# Shaping a nanobody against a bacterial GIY-YIG nuclease

Our target is a bacterial protein of the GIY-YIG nuclease family, and our binder is a nanobody. Nothing here is measured in a lab: every structure and every effect on binding is a computed prediction.

Target: MARAFYVYILASETRELYVGITNNLARRLVQHRDGTDPYRYVFRHATTRLVHVETAGEARDAIQREKQLKGWTRRRKLALIEETNPAWDDLTVAWRIL

Starting nanobody: QVQLQESGGGLVQAGGSLTLSCAVSGLISRIYDVGWFRQAPGKEREFVAAINLIVGSTYYTDSVKGRFTISRDNAKNTVFLQMNSLKPEDTAVYYCAASRRQTADIGPDADEYNYWGQGTQVTVSS

Predicted complex (target, then binder):
Amino acid sequence: MARAFYVYILASETRELYVGITNNLARRLVQHRDGTDPYRYVFRHATTRLVHVETAGEARDAIQREKQLKGWTRRRKLALIEETNPAWDDLTVAWRIL
Amino acid sequence: QVQLQESGGGLVQAGGSLTLSCAVSGLISRIYDVGWFRQAPGKEREFVAAINLIVGSTYYTDSVKGRFTISRDNAKNTVFLQMNSLKPEDTAVYYCAASRRQTADIGPDADEYNYWGQGTQVTVSS
């Protein structure tokens, strides 16, 4: 059975950005909000609003995409978010993940 | 970029059932909602059902609740509309549509869907 992998972007109220990868989005979002290692950066910077998600069927594709996004400038990441979520909605609320 | 192909339409007697399929291909990693709309002759296109591909939540227009079920097969990138207890008023061309927008209010709003199939005819005889 094919697994789903997620590459995602979190944002703070001031739109500081964090790029992550997971195969369990709900569990990972709880971990980010709890501030547990290794997610202390997300907790300290309050980058907890889920603003962008991409799916992949294989881990290697998700890893490559995460690496690509992490290498982008802030401007490029903002453009990606604006393309699919121009209202900057918190997708955890919109999709009722938590 | 994204292509949608409907299948499964046809002629069926009232009370019968049909399953529509929507095959989604192309750049699917940023498709978030898939919906079904329908348009009867002389009427406006109306929302039928939608599914969010990330979390699997579903939405239905009132007139089809309890009769229609939207579902997906992740392995085949296919979305289904199981239509049971069909009525003559269900007669229409059915379109699948896909959205690149991630917002929660996309379900019924056709303007929020970026990609459309060509449609499949469903005819329910009395």

Numbering runs sequentially along each chain, with no antibody scheme.

Let's see how the starting design sits. In CDR1, S29 and Y32 hydrogen-bond to the backbone of a target strand, at T55 and V53. R30 lies against the target's E54 and L80 and forms a salt bridge with its E83. From CDR2, I54 and V55 rest on the target's W95. In CDR3, R100 also pairs with target E83, R101 leans on target P86, A104 meets target A94, and Q102 hydrogen-bonds to the target's H52, V53, T84 and W95.

Each round mutates the best design so far, which we call the baseline.

## The loops around the target strand and W95

Here's the takeaway for R30V+Y32S+A104S: predicted binding deteriorates. The variant has no reliable pose, so we can only inspect the old contacts. Valine cannot make R30's salt bridge, and serine lacks the ring that Y32 lays on the target's V53 and W95. With A104 changing too, we can't single out a cause.

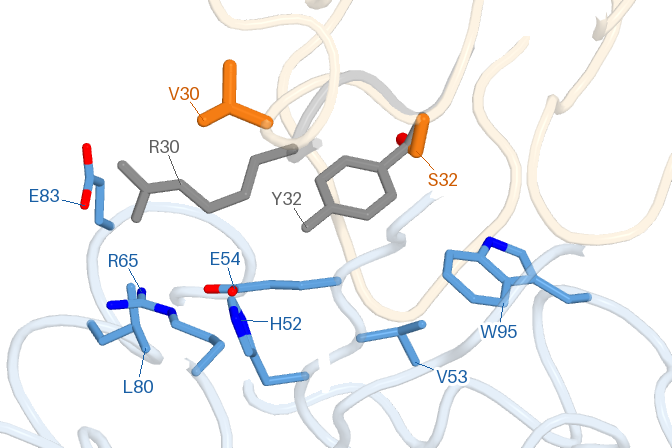
R30V+Y32S overlaid on the baseline pose near target V53, E54, E83 and W95, with old side chains gray, new ones orange and target residues blue. These views use one predicted model apiece and draw its polar contacts as dashes; only those that persist from model to model count as bonds in the text.

If S29D+N52L+T103I is introduced, the predicted verdict for binding is impairment. Again, no dependable pose emerges. Aspartate would put a negative charge near the target's E54, which might contribute. The binder's N52 only grazes target W95, and T103 only grazes target N85 and D89, so their contacts explain little.

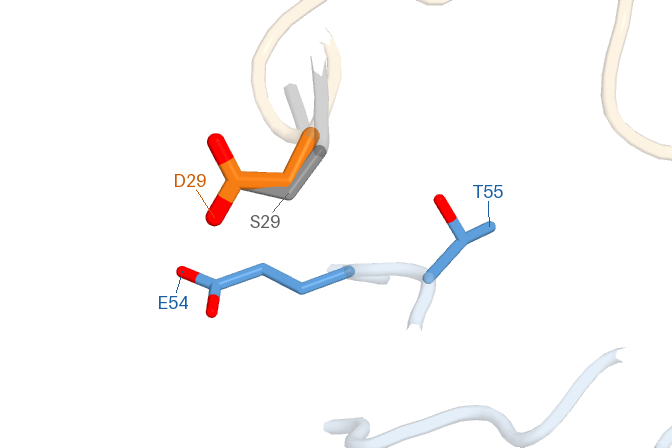
S29D overlaid on the baseline pose beside target E54 and T55.

Taken on its own, I54N appears to disfavor binding in the prediction. This CDR2 isoleucine rests on the target's W95, and with asparagine the binder finds no convincing placement. A polar amide is probably a poor substitute for hydrocarbon against that ring.

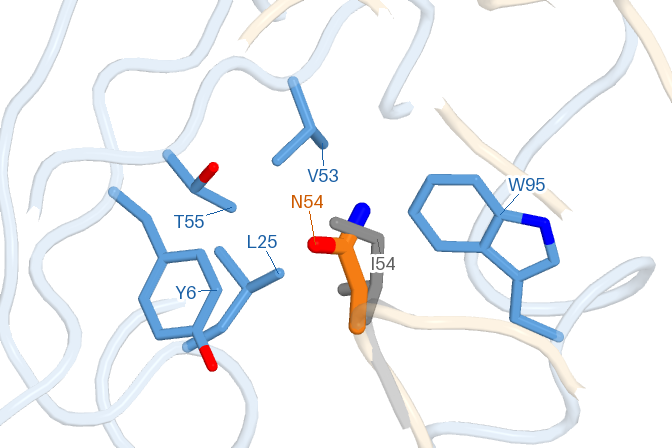
I54N overlaid on the baseline pose among target Y6, V53, T55 and W95.

The takeaway for R30L is that predicted binding improves. Leucine keeps the contact with target E54, but gives up target L80 and the salt bridge to E83. So why the gain? The arginine also sits close to the target's positively charged R65, and relieving that repulsion may outweigh the losses. R30L enters the baseline.

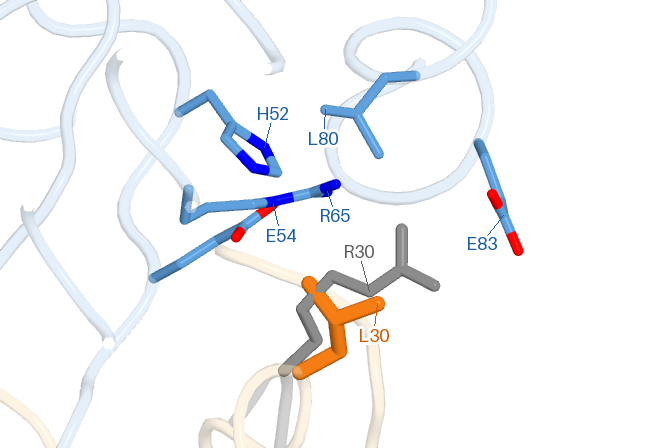
R30L with target E54, R65, L80 and E83.

## The rim and the E83 contact

With L27S+L53R+D111S, the computed verdict is improvement. Binder positions 27 and 111 make no lasting target contact before or after, and the new R53 in CDR2 merely brushes target T55. The contacts don't explain this gain, and we can't credit any one mutation. All three carry forward.

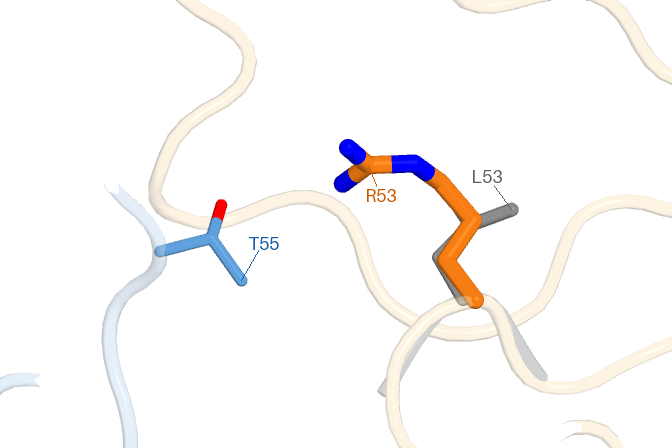
L53R beside target T55.

By itself, R100L appears to disfavor predicted binding strongly. It removes the CDR3 salt bridge to target E83, and no trustworthy pose remains. This is the same swap that helps at position 30, but the baseline now has only R100 pairing with E83, and that pairing seems to matter a great deal.

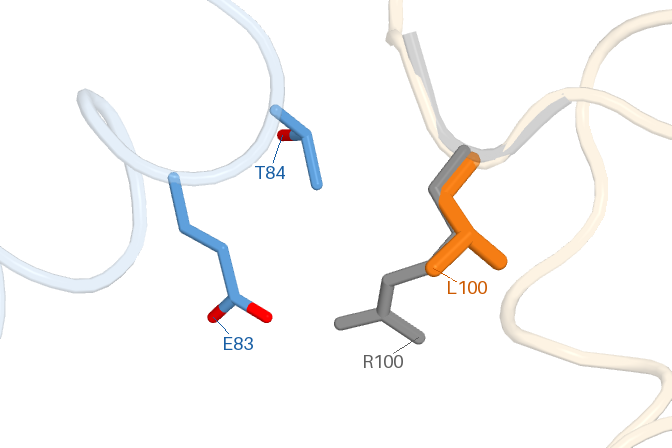
R100L overlaid on the baseline pose near target E83 and T84.

## CDR1 and its neighbors

For Y32F, the takeaway is that modelled binding deteriorates. Phenylalanine still touches the target's V53 and W95, but loses the hydrogen bond to the V53 backbone and trades contact with target T84 for T55. Elsewhere, the binder's I54 leaves W95, and Q102 loses hydrogen bonds to target H52 and T84. Some new contacts form, notably with T55, yet they evidently don't compensate. The tyrosine hydroxyl seems to keep the neighboring loops in position.

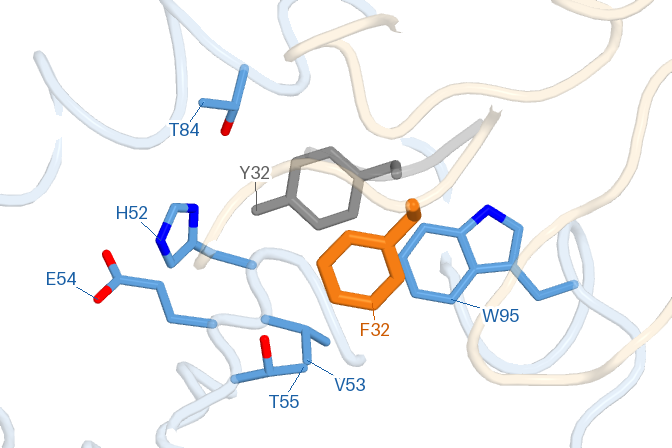
Y32F with target H52, V53, T55, T84 and W95.

If we introduce I28K, the expected verdict is impairment. The isoleucine skims target T55, whereas the lysine skims target D61 without forming a salt bridge. The binder's I54 gains contact with target V53, but S29 loses its backbone bond to T55, and T103 loses the hydrogen bond it now makes to target D89. The long, charged side chain may be pulling CDR1 off the strand.

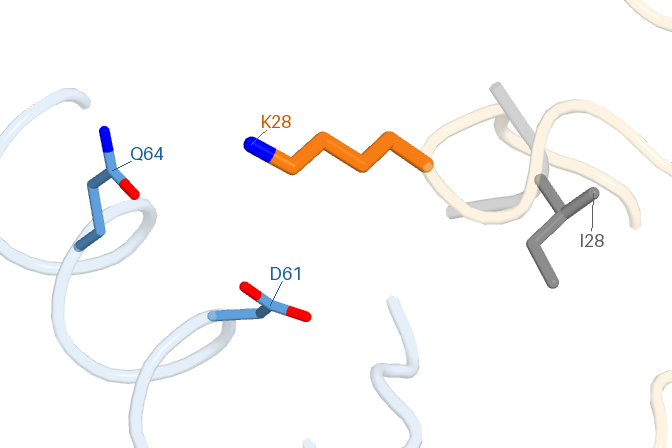
I28K near target D61 and Q64, with the old binder overlaid on the new pose.

Taken alone, S29A appears to be binding-neutral in the model. The bond to target T55 runs from backbone to backbone, and alanine keeps it, so the serine hydroxyl looks dispensable. The baseline retains serine.

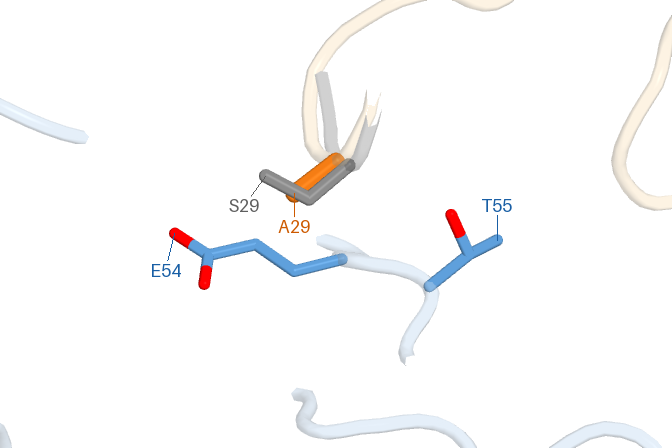
S29A beside target E54 and T55.

Here's the takeaway for S29E+L30T+T103Y: predicted binding deteriorates sharply. There is no credible pose to examine. Glutamate brings negative charge toward target E54, threonine shortens the side chain resting on it, and a bulky tyrosine replaces the hydrogen-bond partner of target D89. Any of these could be responsible.

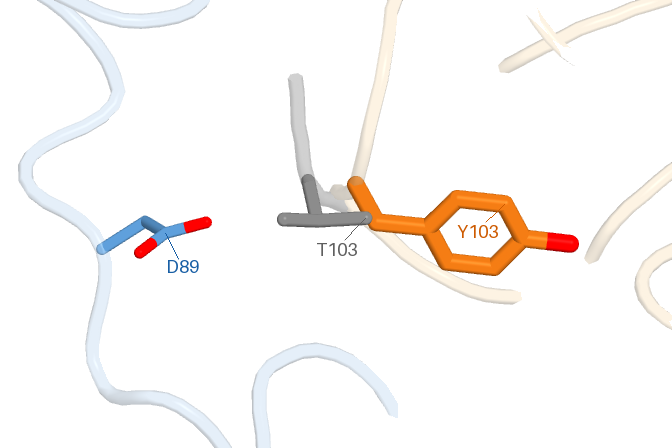
T103Y overlaid on the baseline pose near target D89.

Introduce S29H, and the predicted verdict is impairment. The backbone bond to target T55 disappears, leaving histidine in glancing contact with the target's E54, T55 and R65. T103 also lets go of target D89, though the binder's I54 and Q102 each gain a contact. Since alanine is tolerated, the likely lesson is that position 29 must stay small for the backbones to meet.

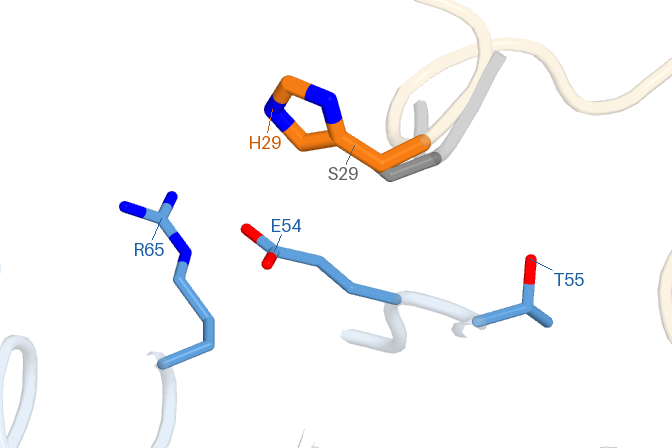
S29H with target E54, T55 and R65.

## The nonpolar contacts

On its own, I54T appears to disfavor binding heavily in the calculation. In this baseline the isoleucine touches both Y6 and W95 of the target, and with threonine the pose becomes uncertain. Threonine keeps the branched shape but is smaller and polar. Together with asparagine, it suggests that these rings want a substantial hydrophobic partner.

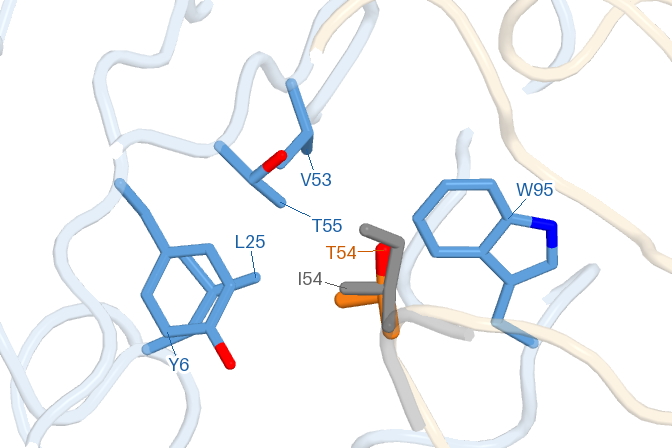
I54T overlaid on the baseline pose among target Y6, V53, T55 and W95.

The takeaway for L30F is that computed binding deteriorates. Phenylalanine keeps target E54 and reaches the target's H52 and L80, while S29 gains a hydrogen bond to the backbone of target T55. The contacts alone don't account for the decline. The rigid ring may fit less comfortably than leucine, and touching more of the target is no guarantee of a better design.

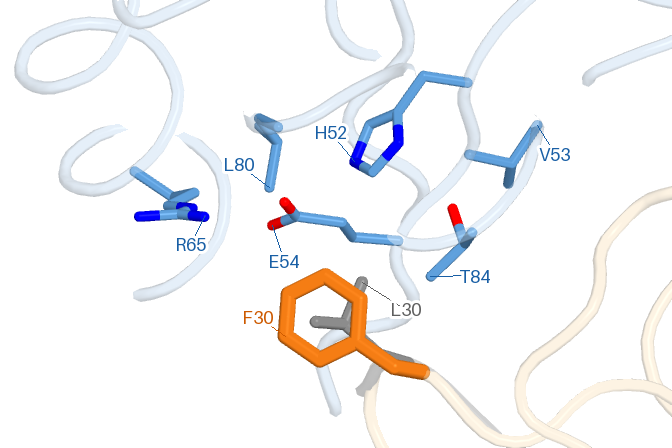
L30F with target H52, E54, R65 and L80.

## CDR3 and the Y32 contact

If T103G is introduced, the predicted verdict is improvement. Threonine's hydrogen bond to target D89 goes, and the glycine backbone bonds to target W95 instead. Having no side chain, glycine may let CDR3 bend into a closer fit. T103G joins the baseline.

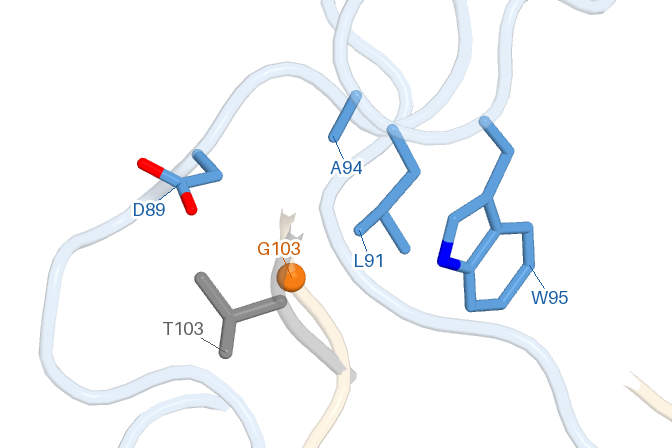
T103G with target D89, L91, A94 and W95.

Taken on its own, R101Y appears to disfavor modelled binding severely. The arginine lies against target P86, and the tyrosine variant has no well-defined pose. Aromatic rings often pair well with proline, so that contact doesn't explain the drop. Arginine's flexibility or charge may matter here.

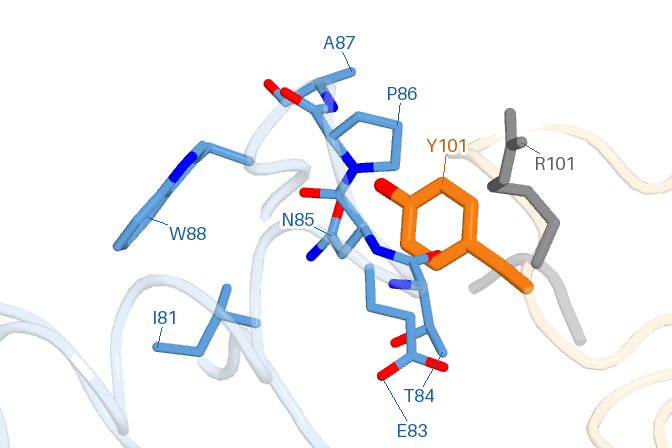
R101Y overlaid on the baseline pose near target E83, T84, N85 and P86.

Here's the takeaway for Y32F, now with G103 in place: predicted binding deteriorates again. The bond to the backbone of target V53 is lost, and Q102 once more loses its hydrogen bonds to target H52 and T84. L30 gains contact with T84 and A104 bonds to target D89, apparently without making up the difference. The same pattern in two backgrounds strengthens the case for the hydroxyl.

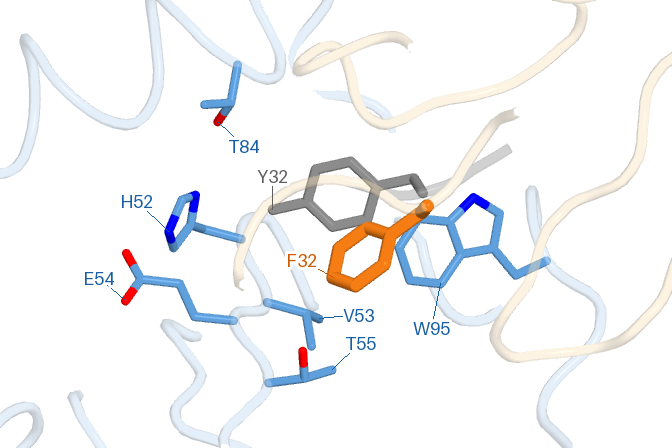
Y32F with target H52, V53, T55, T84 and W95.

## What this target wants

The best design carries L27S+R30L+L53R+T103G+D111S. Its predicted binding is far better than the starting design's, although its modelled interface is only moderately confident.

Final nanobody: QVQLQESGGGLVQAGGSLTLSCAVSGSISLIYDVGWFRQAPGKEREFVAAINRIVGSTYYTDSVKGRFTISRDNAKNTVFLQMNSLKPEDTAVYYCAASRRQGADIGPDASEYNYWGQGTQVTVSS

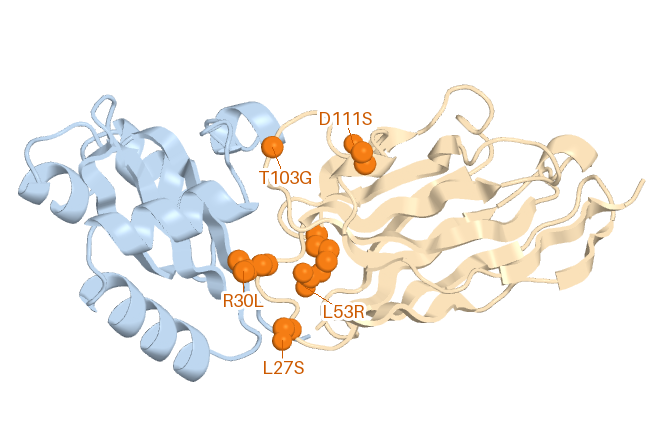
The whole final complex, with the target pale blue, the binder pale orange and side chains that differ from the start as orange spheres.

Along the target strand, the predictions favor tyrosine at binder position 32, bonded to the V53 backbone, and a small residue at 29 that lets the backbone pair with T55. At position 30, between the target's E54 and R65, they prefer leucine to arginine or phenylalanine. Around target W95, they favor hydrophobic I54 and glycine at 103.

In CDR3, they favor R100 for target E83 and R101 against target P86. Q102, with its hydrogen bonds to the target's H52, V53 and T84, looks central, and V55 adds nonpolar contact with target W95 and I97, but neither is tested by mutation.

The predictions argue against polar residues at binder position 54, lysine at 28, histidine at 29, removing the Y32 hydroxyl, and trading R100 for leucine or R101 for tyrosine.